A glutamate on a loop of an archaeal ABM domain-containing protein marks the site where this nanobody sits. The rest of the site includes a short stretch of strand, another loop, and a helix bearing an aspartate and a methionine. All structures and binding effects here are model predictions, and experiments might show otherwise.

Target sequence: MRLTYIEIVKQKVISSRPLGKSMYCRVNHIQFEASKGDEIMELLESKRATMEALPGIQSICTIVTGEGEITSFAVYDTKDNFDAAAAEVGKIMGGFAAYFTAPPVSKEGPAIFNL

Starting nanobody: EVQLVESGGGLVQAGGSLRLFCAASGFPVSARLVAWLRQAPGKRREWVADILNRDLTNYADSVKDRFTISRDNAKNTVSLQMNSLKPEDTAIYFCARPERLEGGVFPRNEDEFDYWGQGTQVTVSS

Modelled complex:
């Protein structure tokens, strides 16, 4: 079977595309007793080194979304590393559990756009 | 009932310092965004500084590095330390808070604040 030049070029373009590893992310929405904001900030800082050491961690950004409300975004380089970090992430979240006023709401998934 | 009462205003010479206090009742200052605003003669109230927690403080550019907002949770007060005062800092200073913080967008316009103290006069002479 002989491919035309156009078909060869199309196949080269498809095969030369980086088969990108999608980064893998977690979003947590956390509600806590609004008067405990200072303690939450101190606890976050106390976990900085532990968070920096998570397998494949690229970024963690935690934002204030209201009084007694924060939302955290964590970006991992691969899903394999995301999975490898799961036990340690559970321990980190366990350190915050006494402050929760509702169960955390979590979503996870592959990144489809990243700069 | 939410109440805010300012104190500590007065007359001071340029380059001097004052510390304002905002005594809150009806809510813990640790649980709410509390702000200072000021009103110069003939002007609307302008936002000066705010605090949501110890490490989340913001300042207007005109007062940055000269003013420090802080709070004492045990006394339920918010303070504004004002250093290197200038005549343009002359105003009635108010503490205020919104009914609630709308997401992560901190209010800047006086119309976004729901509770106000009576204000305390600060006059900076040259």
């Amino acid at each position: 079977m002989r491919l035309t030049y156009i078909e060869i070029v199309k196949q080269k373009v498809i095969s030369s595309r980086p088969l990108g590893k999608s980064m893998y992310c977690r979003v947590n929405h956390i509600q806590f007793e609004a008067s405990k904001g200072d303690e939450i900030m101190e606890l976050l800082e106390s976990k900085r080194a532990t968070m920096e050491a998570l397998p494949g961690i690229q970024s963690i950004c935690t934002i204030v979304t209201g009084e007694g409300e924060i939302t955290s975004f964590a970006v991992y380089d691969t899903k394999d590393n995301f999975d490898a970090a799961a036990a340690e992430v559970g321990k980190i979240m366990g350190g915050f559990a006494a402050y929760f006023t509702a169960p955390p709401v979590s979503k996870e998934g592959p990144a489809i756009f990243n700069l | 009932e939410v109440q805010l009462v300012e104190s500590g205003g007065g007359l001071v010479q340029a380059g001097g310092s004052l510390r304002l206090f905002c005594a809150a009742s009806g809510f813990p200052v640790s649980a709410r965004l509390v702000a200072w605003l000021r009103q110069a003669p003939g002007k609307r109230r302008e936002w000066v500084a705010d605090i949501l927690n110890r490490d989340l403080t913001n300042y207007a550019d005109s007062v940055k590095d000269r003013f420090t907002i802080s709070r004492d949770n045990a006394k339920n007060t918010v303070s504004l330390q004002m250093n290197s005062l200038k005549p343009e800092d002359t105003a009635i200073y108010f503490c205020a808070r919104p009914e609630r913080l709308e997401g992560g967008v901190f209010p800047r316009n006086e119309d976004e604040f729901d509770y106000w103290g009576q204000g305390t006069q600060v006059t900076v002479s040259s």

That glutamate, the target's E67, forms a salt bridge with the binder's R32 and backbone hydrogen bonds with its L33 and L101. From CDR1, S30 and A31 rest against the target's A34–S35 loop. From CDR2, N53 meets target M41, L56 meets target V64, and R54 reaches target D38 and E42. The binder's framework R71 also pairs with D38. Each variant is built on the working design, the best one so far.

The first variant, R54→K, is predicted to be helpful. Lysine keeps arginine's backbone hydrogen bond to target D38 and salt bridge to E42, and adds packing against both. Its slimmer tip may settle more easily against this acidic patch. K54 joins the working design.

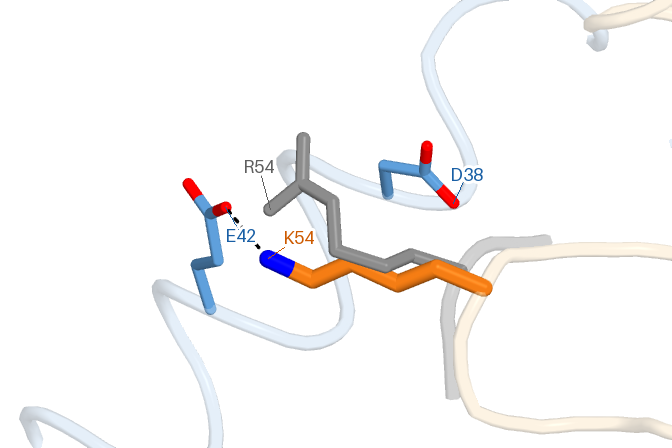
R54→K beside target D38 and E42, with the old side chain gray, the new one orange and target residues blue. Throughout, dashed lines are the polar contacts of just the one model drawn; the description keeps to bonds found in a majority of the models.

With K54→H, predicted affinity decreases sharply. Lysine's links to target D38 and E42 give way to a complex with no reliable arrangement. Histidine is shorter and mostly uncharged, so it probably suits these acids poorly. K54 stays.

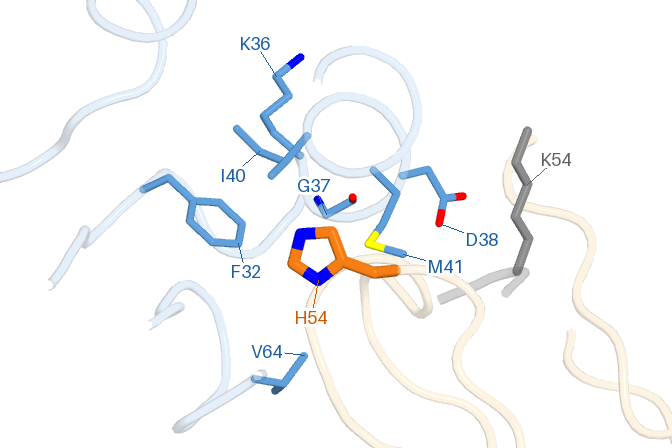
K54→H laid onto the earlier pose, near target G37, D38 and M41.

S30→Y underperforms badly in silico and is dropped. Serine lies against target S35, whereas the tyrosine variant cannot be placed with confidence. There may be too little room beside the loop for a ring.

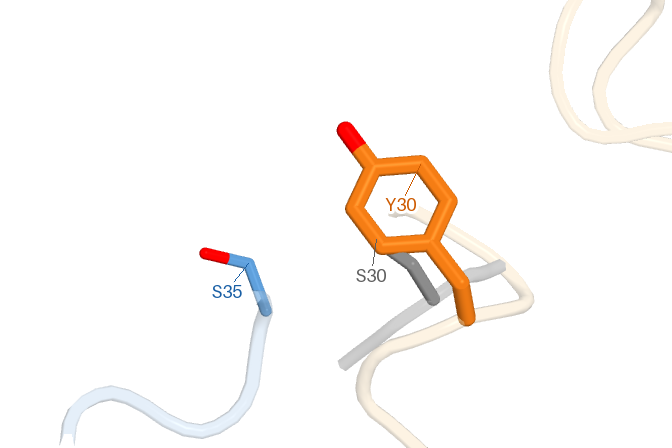
S30→Y beside target S35.

Together, N53→K and L56→S are predicted to be very harmful. In the working design, N53 touches target G37 and M41 while L56 covers V64; the variant finds no settled position. Adding charge and removing a hydrophobic side chain could each hurt on this nonpolar surface. Neither is kept.

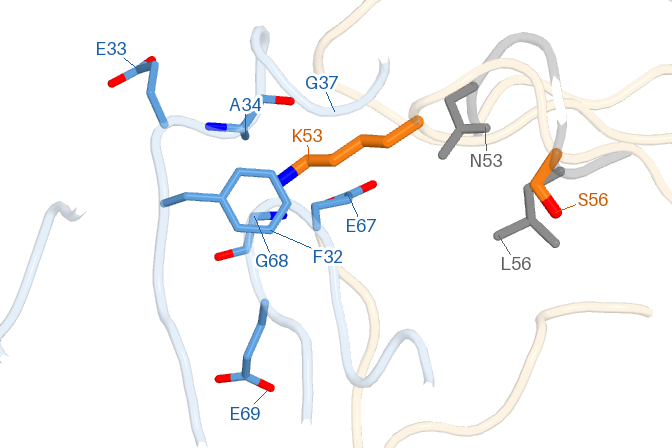
N53→K and L56→S overlaid on the earlier pose, with target A34, G37 and E67.

Pairing R32→Y with F106→I greatly decreases predicted affinity, and both are discarded. No dependable complex emerges. Tyrosine cannot reproduce the salt bridge to target E67, while F106, which has no steady target contact, might support the shape of CDR3. Either change could be responsible.

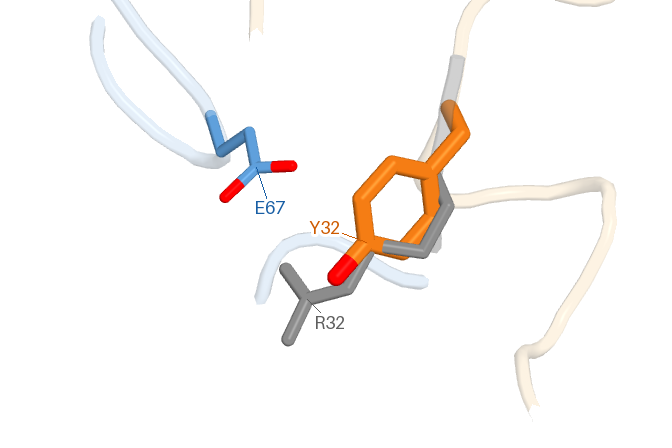
R32→Y beside target E67.

The variant carrying L33→I and L52→I strongly underperforms in silico and is set aside. L33 makes a backbone hydrogen bond to target E67, and L52, in CDR2, only grazes V64 and E67. With the isoleucines, the binder's placement becomes uncertain. Isoleucine branches closer to the backbone than leucine, which may disturb local packing.

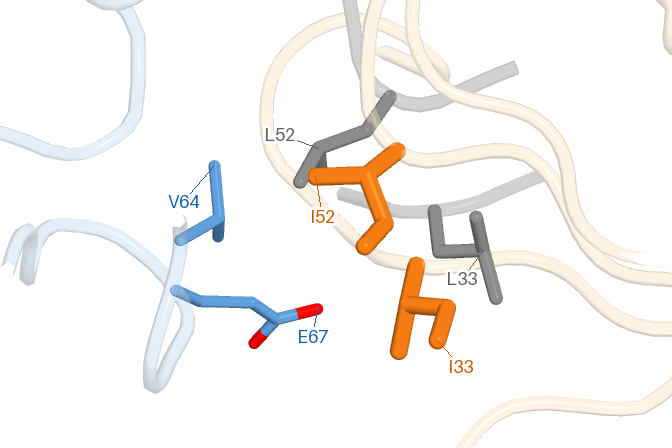
L33→I and L52→I near target V64 and E67.

Combining L33→I with K54→I is predicted to be severely harmful, so neither is adopted. The bonds to target E67, D38 and E42 can no longer be traced in a credible complex. Losing lysine's charge is a plausible cause, but L33→I may contribute too.

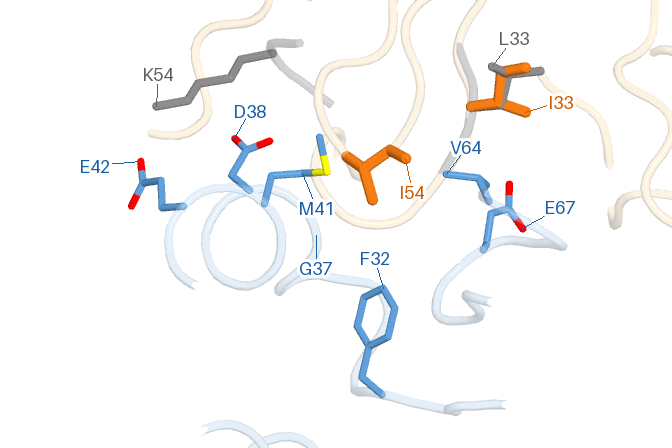
L33→I and K54→I on the earlier pose, with target D38, E42 and E67.

A31→L brings a large decrease in predicted affinity. Alanine nestles against target A34 and S35, while leucine leaves the binding mode unresolved. The space may fit little more than a methyl group, and A31 remains.

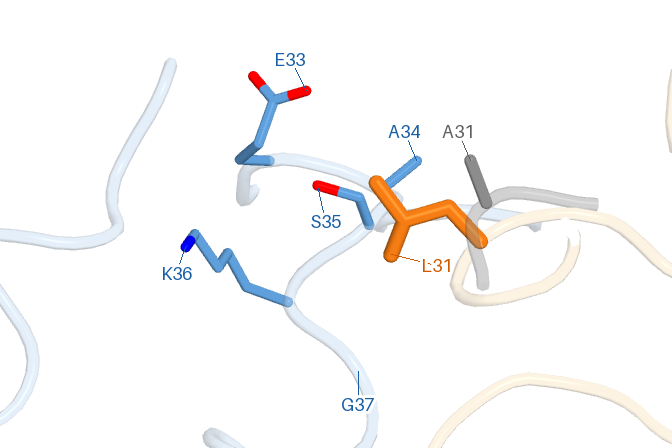
A31→L superimposed on the earlier pose, near target A34 and S35.

R32→N with N53→L underperforms by a wide margin in silico, and the pair is rejected. Asparagine removes the charge facing target E67, and leucine alters the contact with G37 and M41. With no trustworthy structure and both changes made at once, their effects cannot be separated.

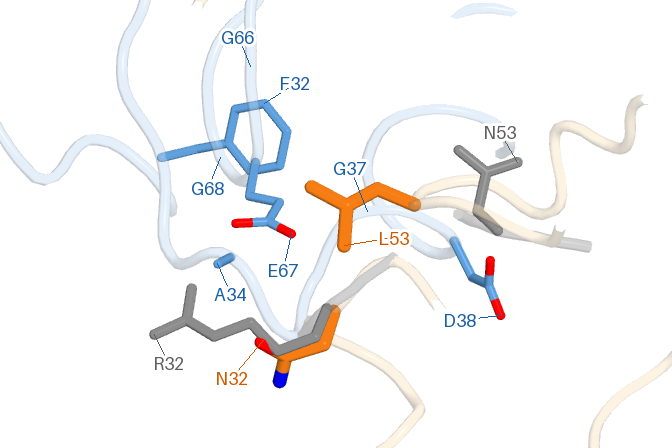
R32→N and N53→L on the earlier pose, with target G37, D38 and E67.

In CDR3, G104→L is predicted to be highly harmful. Glycine merely brushes target V64 and T65, yet the leucine variant has no clear position on the target. The loop may need glycine's small size or backbone freedom, and G104 is retained.

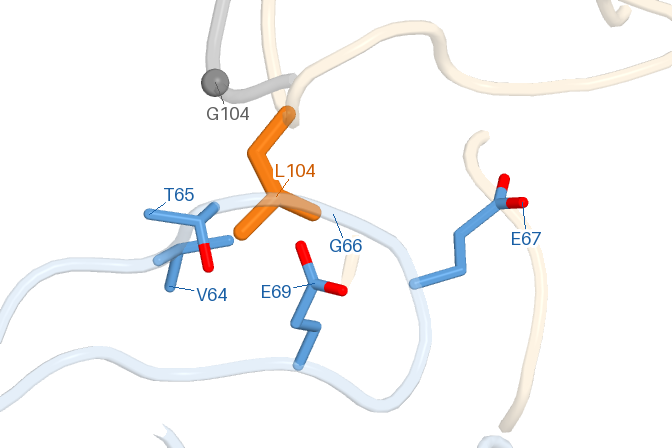
G104→L laid onto the earlier pose, near target V64, T65 and G66.

With A31→Y, predicted affinity decreases steeply, so alanine stays. Alanine fits against target A34 and S35, but the tyrosine variant reaches no convincing arrangement. Both an aliphatic and an aromatic replacement fare poorly here, suggesting that size is the problem.

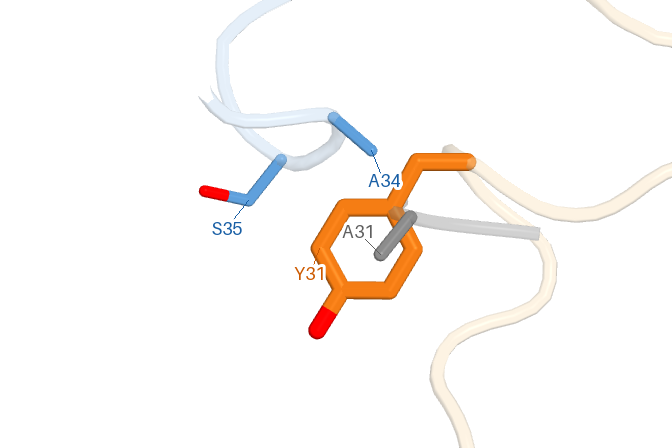
A31→Y beside target A34 and S35.

R32→H with the reversion K54→R is predicted to be harmless, though no improvement. Histidine only skims target E67, losing the salt bridge, and the binder's L33 loses its hydrogen bond there too. R54 preserves the bonds to target D38 and E42. The contacts do not explain why the losses cost so little, but the salt bridge to E67 appears dispensable in this combination. The working design keeps R32 and K54.

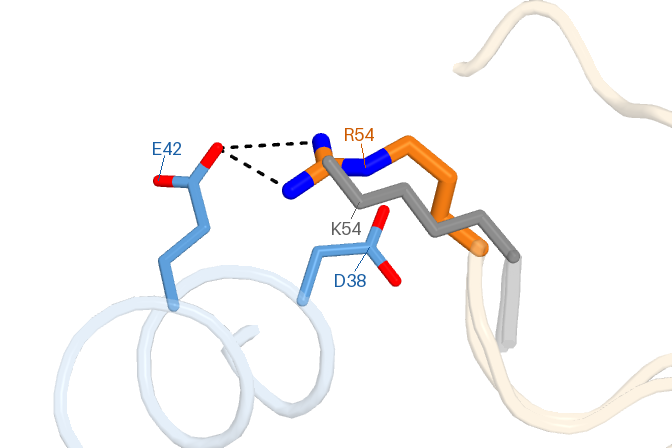
K54→R beside target D38 and E42.

On its own, L52→I heavily underperforms in silico and is dropped. Leucine's faint contact with target V64 and E67 hardly explains why the complex becomes uncertain; perhaps it helps position neighboring binder residues. This mutation could account for the earlier loss when it was paired with L33→I.

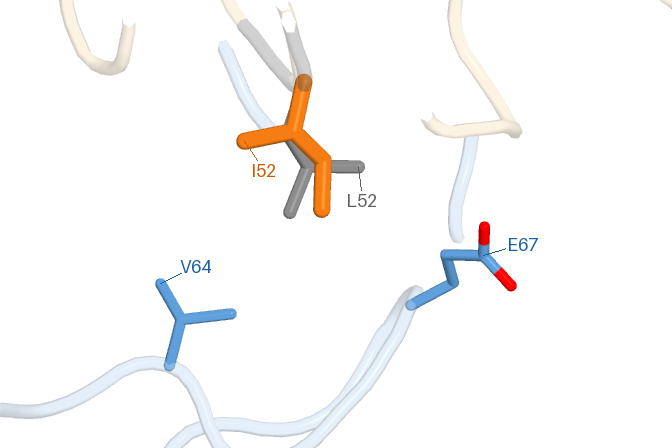
L52→I near target V64 and E67.

R32→F plus R100→A is predicted to be very harmful, and both arginines stay. R32 pairs with target E67 and R100, in CDR3, lightly touches it; without them, no reliable placement is found. Removing two positive charges near this acid may weaken the modelled attraction, though neither mutation is tested alone.

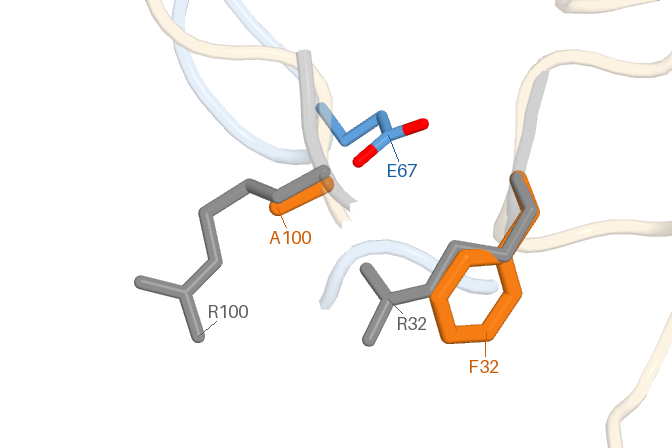
R32→F and R100→A overlaid on the earlier pose, beside target E67.

When N53→L accompanies K54→R, predicted affinity decreases drastically, and the pair is discarded. Contacts spanning target G37 to E42 give way to an ill-defined complex. Arginine is tolerated at 54 in other designs, so the cause may be leucine or the way these neighbors fit together.

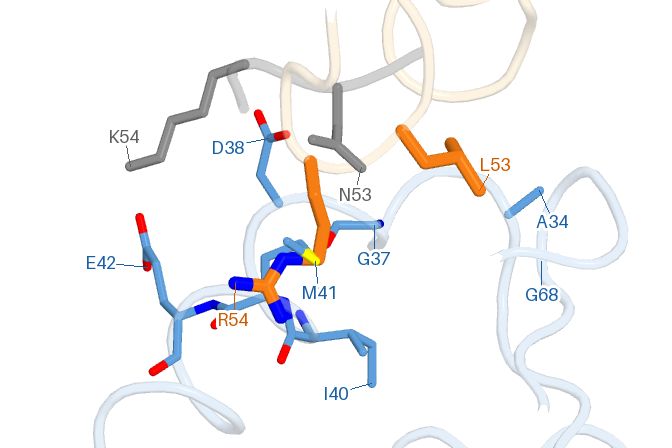
N53→L and K54→R on the earlier pose, with target G37, D38, M41 and E42.

Two CDR3 mutations, R100→P and G103→N, together underperform severely in silico, and neither is kept. R100 only grazes target E67, and G103 brushes target T65 and G66, yet the variant cannot be placed with any certainty. Such light contacts explain little. Introducing proline and replacing glycine both restrict the backbone, so the loop may no longer take the shape it needs.

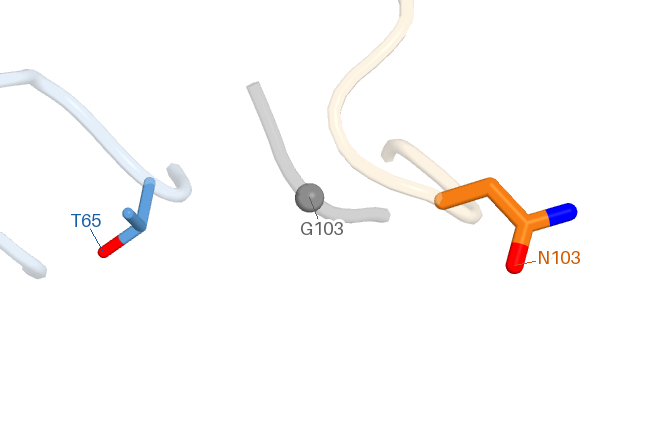
G103→N laid onto the earlier pose, beside target T65.

N53→L with T57→I outperforms the working design in silico. Leucine lies against target G37 and M41 as asparagine did, and its nonpolar side chain may suit methionine better. Neither threonine nor isoleucine at CDR2 position 57 makes steady target contact, so any effect there is probably indirect. Since N53→L fares badly alongside R32→N or K54→R, its value seems to depend on context, and neither mutation earns sole credit. Both are carried forward.

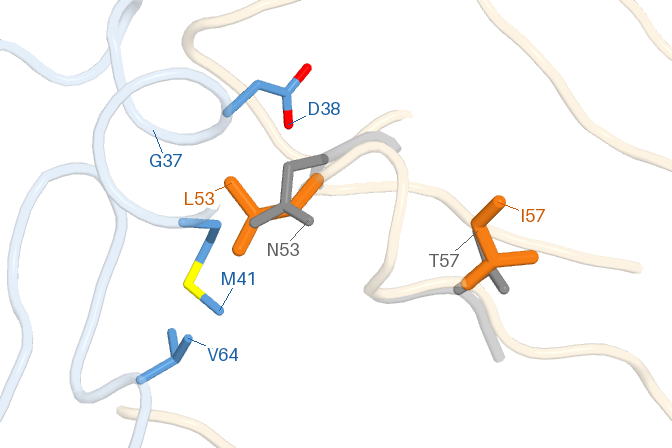
N53→L and T57→I, with target G37, D38, M41 and V64.

With L33→F and D55→S, predicted affinity increases, and both enter the working design. Phenylalanine keeps leucine's backbone hydrogen bond to target E67. In CDR2, D55 has no steady target contact, whereas serine just reaches target M41. Meanwhile, the binder's K54 loses its salt bridge to target E42, so the contacts alone do not account for the gain. Removing a negative charge near the acidic helix may help, as might better packing around the new ring, but neither mutation is tested alone.

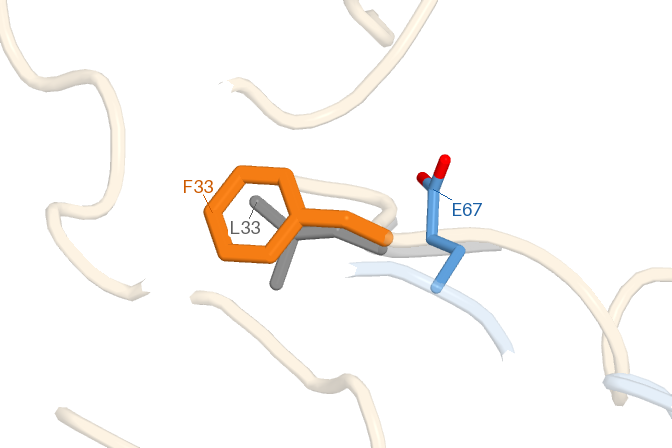
L33→F beside target E67.

This last variant is the best overall, differing from the start by L33→F, N53→L, R54→K, D55→S and T57→I. It far outperforms the starting nanobody in silico, although confidence in its predicted interface is only moderate.

Final nanobody: EVQLVESGGGLVQAGGSLRLFCAASGFPVSARFVAWLRQAPGKRREWVADILLKSLINYADSVKDRFTISRDNAKNTVSLQMNSLKPEDTAIYFCARPERLEGGVFPRNEDEFDYWGQGTQVTVSS

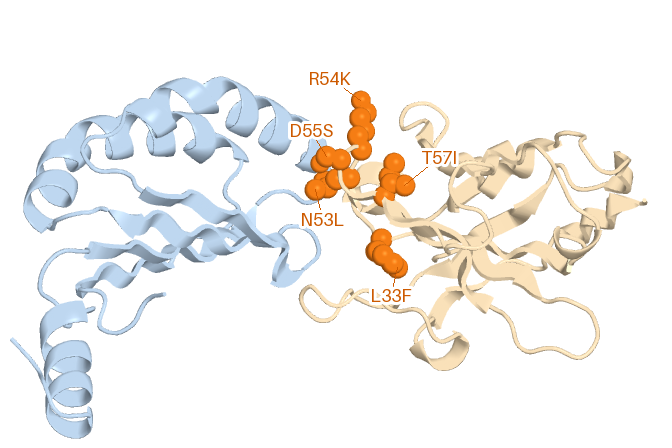
The whole final complex, with the target pale blue, the binder pale orange and the side chains that differ from the start as orange spheres.

The predictions favor a binder that holds two of the target's acids, E67 and D38, and covers the nonpolar surface nearby. At target E67, the binder's F33 and L101 supply backbone hydrogen bonds and R32 a salt bridge, though histidine at 32 is tolerated in one combination. Target D38 is held by the binder's R71 and K54. Position 54 appears to want a long, positive side chain, with lysine ahead of arginine, even though the salt bridge to target E42 is not essential. The best design places L56 on target V64 and L53 on target G37 and M41, and includes two pairs that are predicted to help as pairs: L53 with I57, and F33 with S55.

The predictions also favor small side chains at binder positions 30, 31 and 104, and leucine over isoleucine at 52. They argue against histidine at 54 and, less certainly because those mutations come in pairs, against adding charge at 53, making 56 polar, removing both arginines near target E67 or stiffening CDR3. Even a residue that hardly meets the target may not be free to change.